Shaping a nanobody to the surface of ribonuclease VapC

The surface this nanobody covers on ribonuclease VapC, from Nocardioides, runs from a helix and the loop that follows it across neighbouring strands. It offers hydrophobic side chains and exposed backbone, with charged residues around the rim. Every structure and outcome here comes from a structural model, so each is a plausible prediction that has not been checked by experiment.

Target: MYTAYVDSSLLVKVMLEEVESAAVREWVSGNIVLVSSRLLEAEMRRVAARSGIPQADASEALSYVNLVDVPPSAYFGAGIHPDPDLRTLDALHVTVATMIGVDAIATYDVKMAATANAVGLAVITPS

Starting nanobody: EVQLVESGGGVVQPGGSLRLSCVASRITISNRKMAWYRQTPGNQRDWLATILSSGLALYADSVKGRFTVSRDNAKNTVYLQMNSLRPEDTALYYCRDLDDKYWGQGTLVTVSS

This is the structural model for those sequences.
């Protein structure tokens, strides 16, 4: 396990105090390389804004993650994703994760976990 | 048996350039996702770049703009052109077939000041 794609459902726990937050903080500081799309930056900063959390905390959480620009072809790939119930933003994340060739998707979102399993990606839920 | 063989590593000064090669045997890479990783002692292998069968490339932020991955399907070979090398680029560099999870044996790059 070398590279994991992270989404906002996981990374927000770095800047929030939830039951999983201690496990997540330890896990993101570990040896697995964390990647995501640049979309994650926007998502994390919107969470901080809505929750009254300083933007510096969002920046610190994002510092654990290698952010990859979404290439134009990912929009086509997301748009033709075979699951008609997958929301657009989630389809973009899965498409970028597949393009990078990650070993796992790290998420607390049940739909994202099911999507990852459907394409043969391991799912990580730190606890 | 499938083999991925990296070559082209060596010692360069900061600011220098190297081109790494990864030659595959017993698989045809033309329809595969290929990637480069690197590893420093005591750490896991870090993802650097992926190249799709189409030739589309994605890069980690740490190397974007300095490294270029390319493929030559006729030679069954993937390349990593490394420019503006820094001491922190010192590592073992690995090629990987992302579809079947094969690894090469690595080639050492040392950037010494």
């Amino acid at each position: 396990m070398y590279t994991a794609y992270v989404d906002s459902s996981l990374l927000v726990k770095v800047m929030l105090e939830e039951v999983e937050s201690a496990a997540v903080r330890e896990w993101v500081s570990g040896n697995i390389v964390l990647v995501s799309s640049r979309l994650l930056e926007a998502e994390m900063r919107r969470v901080a804004a809505r929750s009254g959390i300083p933007q510096a905390d969002a920046s610190e959480a994002l510092s654990y993650v290698n952010l990859v620009d979404v290439p134009p072809s990912a929009y086509f790939g997301a748009g033709i994703h075979p699951d008609p119930d997958l929301r657009t933003l989630d389809a973009l994340h899965v498409t970028v994760a597949t393009m990078i060739g990650v070993d796992a998707i790290a998420t607390y979102d049940v739909k994202m976990a099911a999507t990852a399993n459907a394409v043969g990606l391991a799912v990580i839920t730190p606890s | 048996e499938v083999q991925l063989v990296e070559s082209g590593g060596g010692v360069v000064q900061p600011g220098g350039s190297l081109r790494l090669s990864c030659v595959a045997s017993r698989i045809t890479i033309s329809n595969r996702k290929m990637a480069w990783y690197r590893q420093t002692p005591g750490n896991q292998r870090d993802w650097l770049a992926t190249i799709l069968s189409s030739g589309l490339a994605l890069y980690a932020d740490s190397v974007k703009g300095r490294f270029t991955v390319s493929r030559d399907n006729a030679k069954n070979t993937v390349y990593l052109q490394m420019n503006s090398l820094r001491p922190e680029d010192t590592a073992l560099y690995y090629c990987r077939d992302l579809d079947d999870k094969y690894w090469g044996q690595g080639t050492l790059v040392t950037v010494s000041s």

Residues are numbered sequentially along each chain, without an antibody numbering scheme. At the start, the binder's W47, L52, L56 and L58 cover the target's V35, V68, P71, M99 and I100. The binder's K33 and T50 hydrogen bond to the backbone of target T98 and I100, while its D61, K64 and R96 form salt bridges with R38, D69 and D103, respectively. All mutations are in the binder, and each variant is built on and compared with the best design so far, called the working design.

1. L52Q + L56Y, both in CDR2, is predicted to bind much better. Where L52 only packs against the target's M99, glutamine hydrogen bonds to its backbone. Y56 keeps the leucine's contact with target P71 and also reaches M99. In the framework, D61 gains packing and a backbone hydrogen bond with target L67, while contacts near the target's N-terminus rearrange. A polar anchor beside a broader hydrophobic cover plausibly suits this spot, though this variant cannot divide the credit. Both mutations enter the working design.

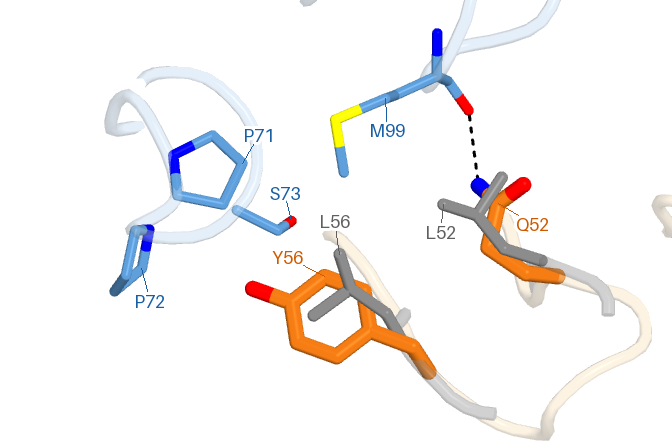
L52Q + L56Y near target P71, P72, S73 and M99, with old side chains in gray, new ones in orange and target residues in blue. The close-ups each come from a single predicted structure, whose polar contacts are dashed; the text goes by what most predictions agree on, which may be fewer bonds.

2. With L58M + L98G, predicted binding is much worse. In CDR2, methionine touches the same target residues as L58: V68, P71, M99 and I100. In CDR3, L98 only grazes target I100 and G101, and glycine keeps just the faint G101 contact. The pose shifts, separating binder Y56 from M99 and D61 from L67. Either mutation could be responsible, since both add flexibility.

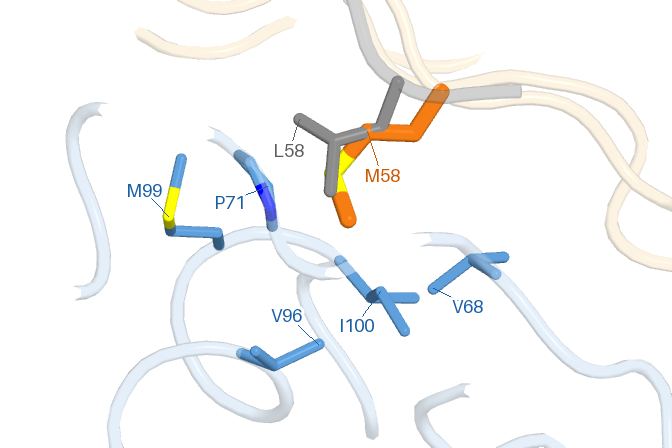
L58M beside target V68, P71, V96, M99 and I100.

3. R96Y + K101N, in CDR3, is also expected to bind far worse. Both original side chains form salt bridges with the target's D103, and both replacements are neutral. The model finds no reliable pose, which suggests that this acidic loop residue needs a positive partner, without showing which one matters more.

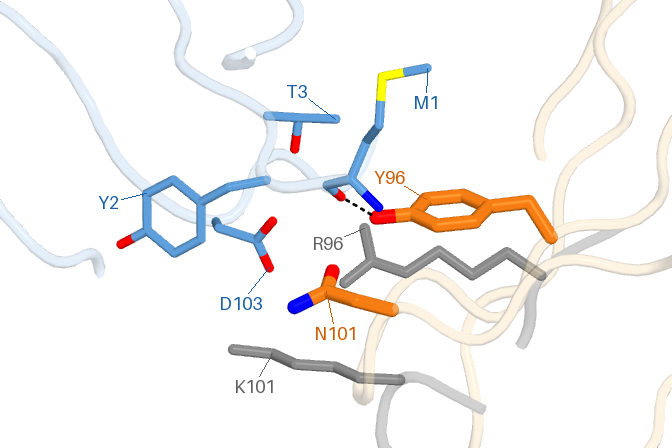
R96Y + K101N with target M1, Y2, T3 and D103.

4. Q52L restores the original CDR2 leucine, and predicted binding falls sharply. Leucine's side chain cannot make the glutamine's hydrogen bond to the backbone of target M99, and the complex no longer settles into a clear arrangement. Because Y56 is still present, this single mutation shows that the tyrosine alone does not deliver the gain of variant 1.

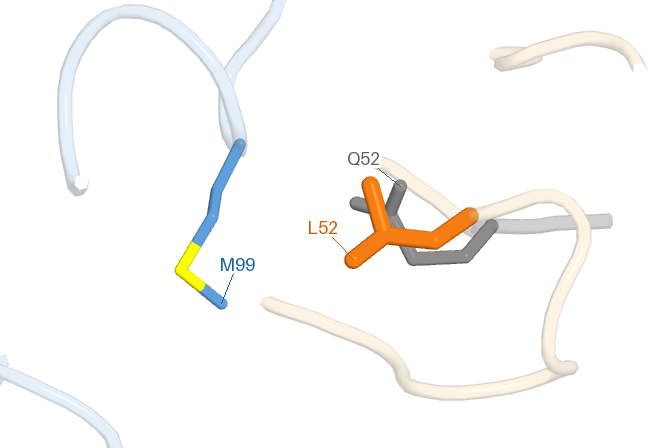
Q52L next to target M99.

5. L58W + L98Y is predicted to bind much worse. Aromatic rings replace one leucine nestled among the target's V68, P71, M99 and I100 and another at the edge of the I100–G101 turn. Crowding is a reasonable guess, but there is no dependable pose in which to check it.

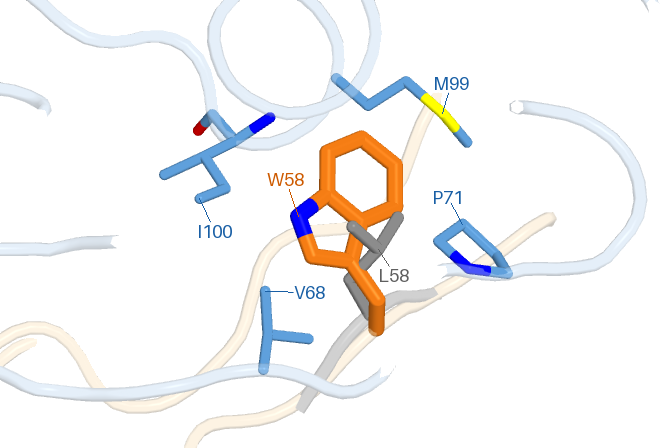
L58W, laid onto the earlier design's pose, with target V68, P71, M99 and I100.

6. T50M, in CDR2, brings a large drop in predicted binding. Threonine both packs on the target's I100 and hydrogen bonds to its backbone, whereas methionine only brushes M99 and I100. The binder also loses the hydrogen bonds from K33 to T98 and from Q52 to M99, along with Y56's packing on M99. A short hydroxyl-bearing side chain may be what lets these neighbours sit close to the helix.

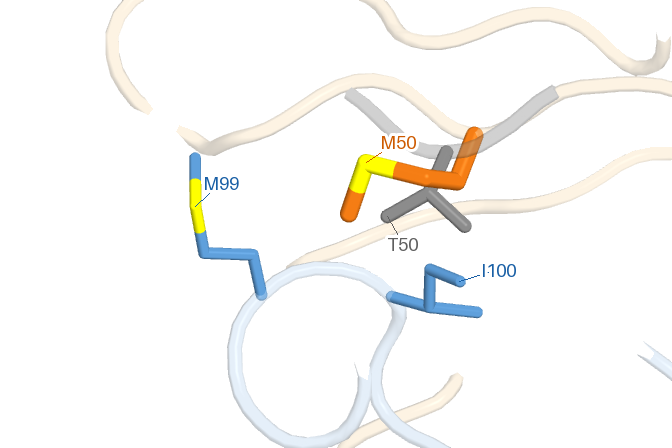
T50M beside target M99 and I100.

7. Y56M leaves predicted binding about the same. Methionine gives up the tyrosine's contact with target P71 but still packs on M99, so an aromatic ring seems dispensable here. With nothing gained, the working design keeps Y56.

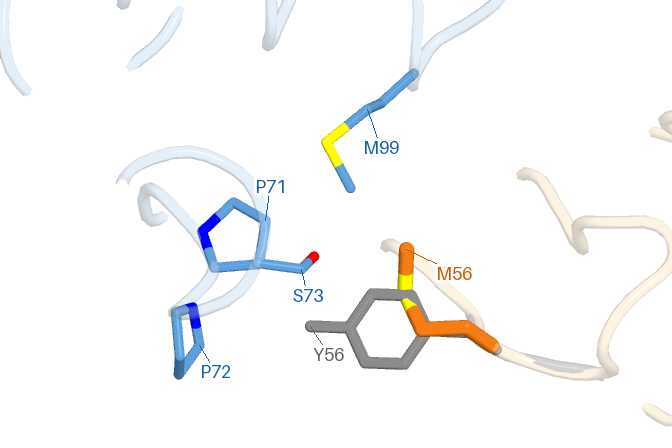
Y56M with target P71, P72, S73 and M99.

8. For L58R, the model predicts much worse binding and cannot place the nanobody with confidence. Leucine fits the hydrophobic patch formed by the target's V68, P71, M99 and I100. Arginine brings a long, charged side chain to it, which is probably costly to bury.

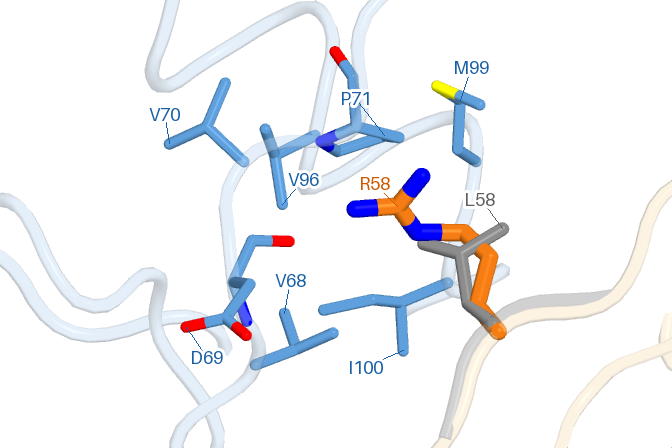
L58R, laid onto the earlier design's pose, with target V68, D69, V70, P71, V96, M99 and I100.

9. Q52L + Y59H, both in CDR2, is expected to bind far worse. This time a pose is available, and it shows L52 packing on target M99 without the backbone hydrogen bond. Histidine loses Y59's light touch on target L67 and V68. Since Q52L is damaging alone, the effect of Y59H remains unclear.

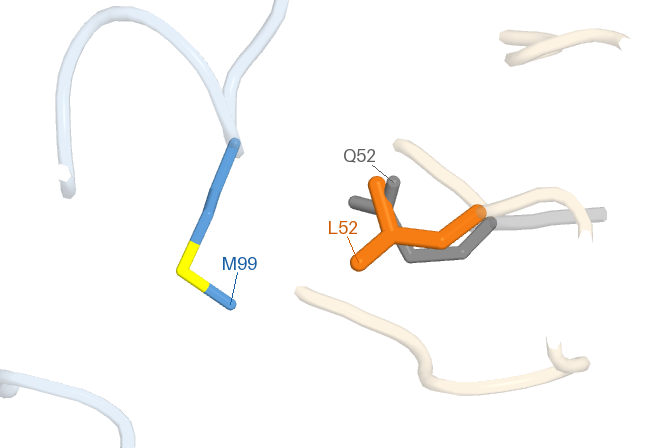
Q52L against target M99.

10. Predicted binding is much worse for T50S + L98F, with no convincing pose. Serine retains a hydroxyl but lacks the threonine methyl that probably helps it pack on target I100. Phenylalanine adds bulk where L98 barely meets I100 and G101. The pairing leaves open whether serine would be tolerated alone.

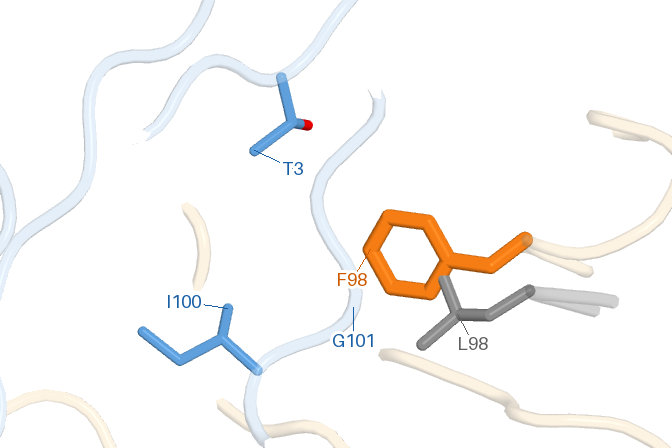
L98F near target T3, I100 and G101.

11. K33I + T50F is modelled to bind far worse. K33, in CDR1, and T50 hydrogen bond to the backbone of target T98 and I100, and neither new side chain can do that. No stable placement emerges, consistent with the end of this helix needing polar partners as well as hydrophobic cover.

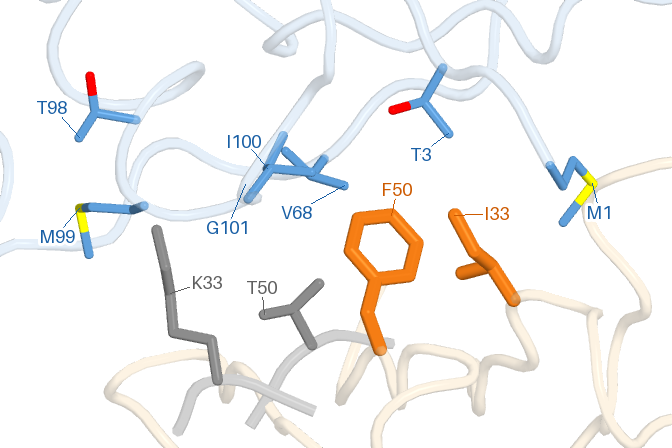
K33I + T50F with target M1, T3, V68, T98, M99, I100 and G101.

12. T50W + L58Y likewise has much worse predicted binding. Both original residues pack on the target's I100, and T50 also bonds to its backbone. Large rings in both places may overfill the space, though the pose is too uncertain to confirm that.

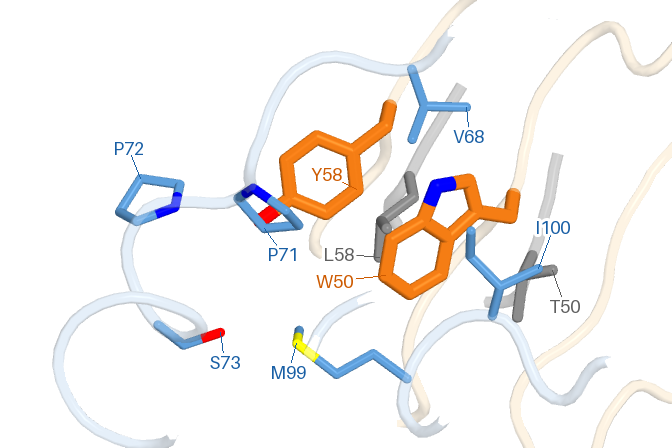
T50W + L58Y with target V68, P71, P72, S73, M99 and I100.

13. T50H is predicted to bind much worse, again without a trustworthy pose. Histidine can form hydrogen bonds, but its ring is larger than threonine and holds its polar atoms farther out. Polarity alone appears insufficient to meet the backbone of target I100.

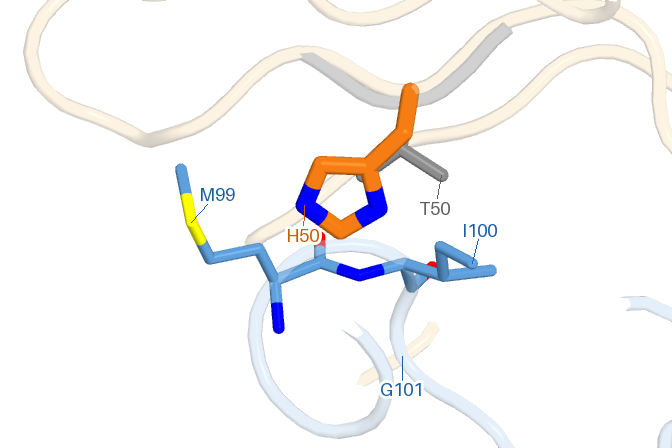
T50H, laid onto the earlier design's pose, with target M99, I100 and G101.

14. A57I + L98N improves predicted binding. Position 57, in CDR2, makes no lasting target contact with either side chain. Asparagine turns L98's glancing contact into a hydrogen bond with the backbone of target I100 and packing on G101. Elsewhere in the binder, K33 trades its hydrogen bond to T98 for packing on G101, Y37 switches from hydrogen bonding to packing with T3, and Q52 adds packing on M99. N98 is the likelier contributor, but it is not tested alone. Both mutations are carried forward.

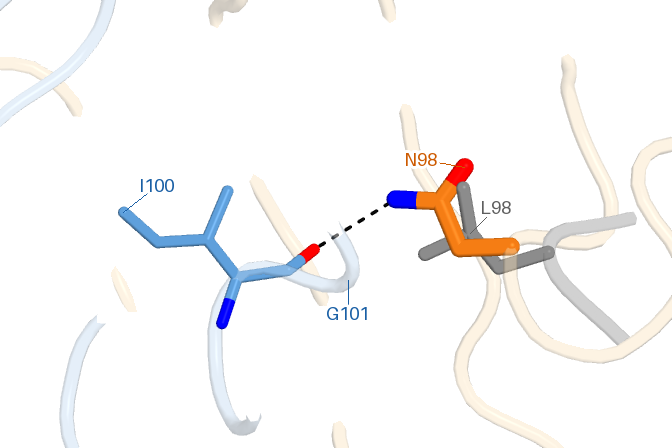
L98N beside target I100 and G101.

15. T50W, made on the updated working design, is expected to bind far worse. Tryptophan removes the hydroxyl that bonds to the backbone of target I100 and puts a large ring in its place. The model gives no credible pose, reinforcing the impression that there is little spare room here.

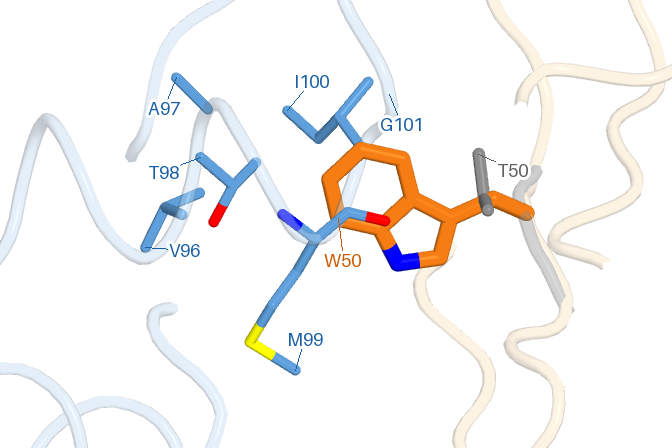
T50W, laid onto the earlier design's pose, with target V96, A97, T98, M99, I100 and G101.

16. With S54D, in CDR2, the nanobody is predicted to bind better. Neither serine nor aspartate contacts the target consistently, and the only other change is that binder K33 stops packing on target G101. The contacts do not explain the gain. D54 joins the working design.

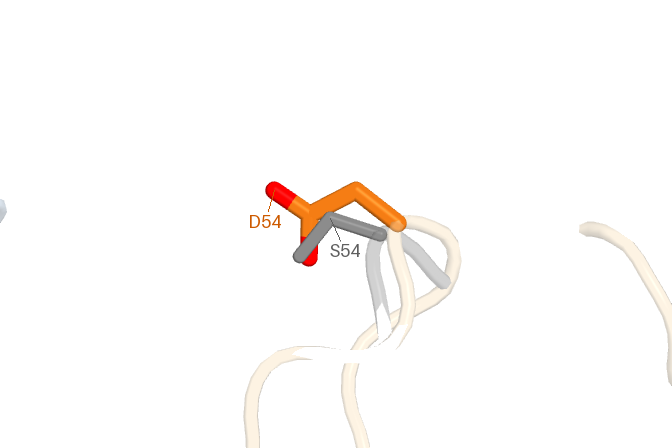
S54D, with no target residue close enough to be drawn.

17. K33G + Q52N makes predicted binding much worse. K33 now packs on the target's M99, a contact that glycine loses. Asparagine, one carbon shorter than glutamine, only skims M99 and misses its backbone hydrogen bond. In the framework, Y37 regains a hydrogen bond to target T3 while R45 loses one to N31. Both mutations withdraw contact from M99, so either could account for the loss.

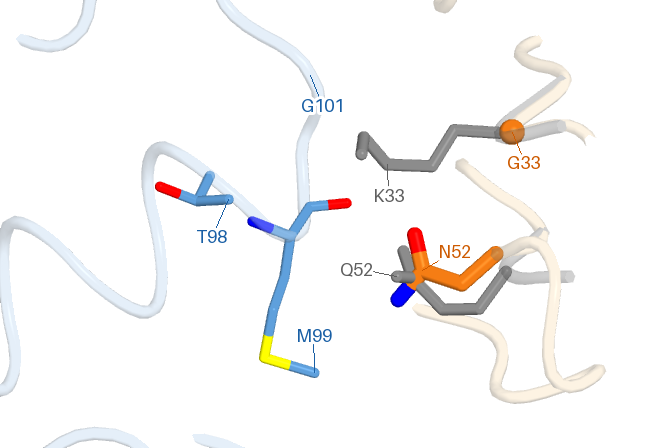
K33G + Q52N with target T98, M99 and G101.

The best design overall is variant 16, which carries L52Q + S54D + L56Y + A57I + L98N. It is predicted to bind much better than the starting nanobody, and its modelled interface is confident.

Final nanobody: EVQLVESGGGVVQPGGSLRLSCVASRITISNRKMAWYRQTPGNQRDWLATIQSDGYILYADSVKGRFTVSRDNAKNTVYLQMNSLRPEDTALYYCRDNDDKYWGQGTLVTVSS

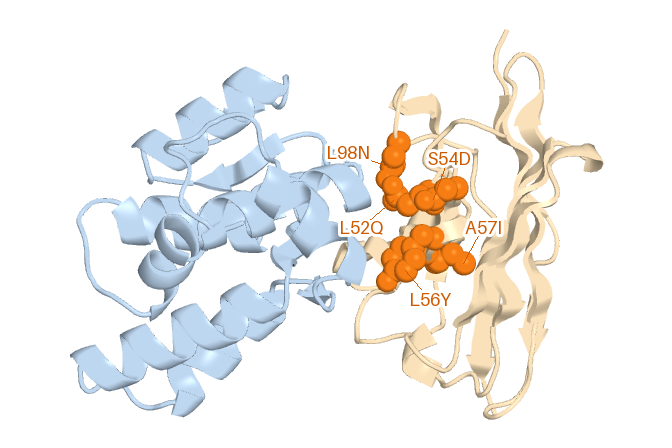
The whole final complex, with the target in pale blue, the binder in pale orange and side chains that differ from the start as orange spheres.

The predictions favor a binder that meets the helix end at target M99 and I100 with both packing and hydrogen bonds to the backbone. The firmest evidence is for threonine at binder position 50 and glutamine at 52. Asparagine at 98 and lysine at 33 fit the same site, though both are tested only alongside other mutations.

Next to this, the target's V68, P71 and M99 favor hydrophobic cover, with leucine at binder position 58 and either tyrosine or methionine at 56. Framework W47, never varied, covers V35, V68 and I100. At the rim, the predictions favor keeping positive charge at binder 96 and 101 opposite target D103, while the untested D61 and K64 pair with R38 and D69. Aspartate at 54 is favored for reasons the contacts do not reveal.

The changes to avoid, by these predictions, are larger side chains at binder position 50, leucine at 52, arginine and probably large rings at 58, and removing both positive partners of the target's D103.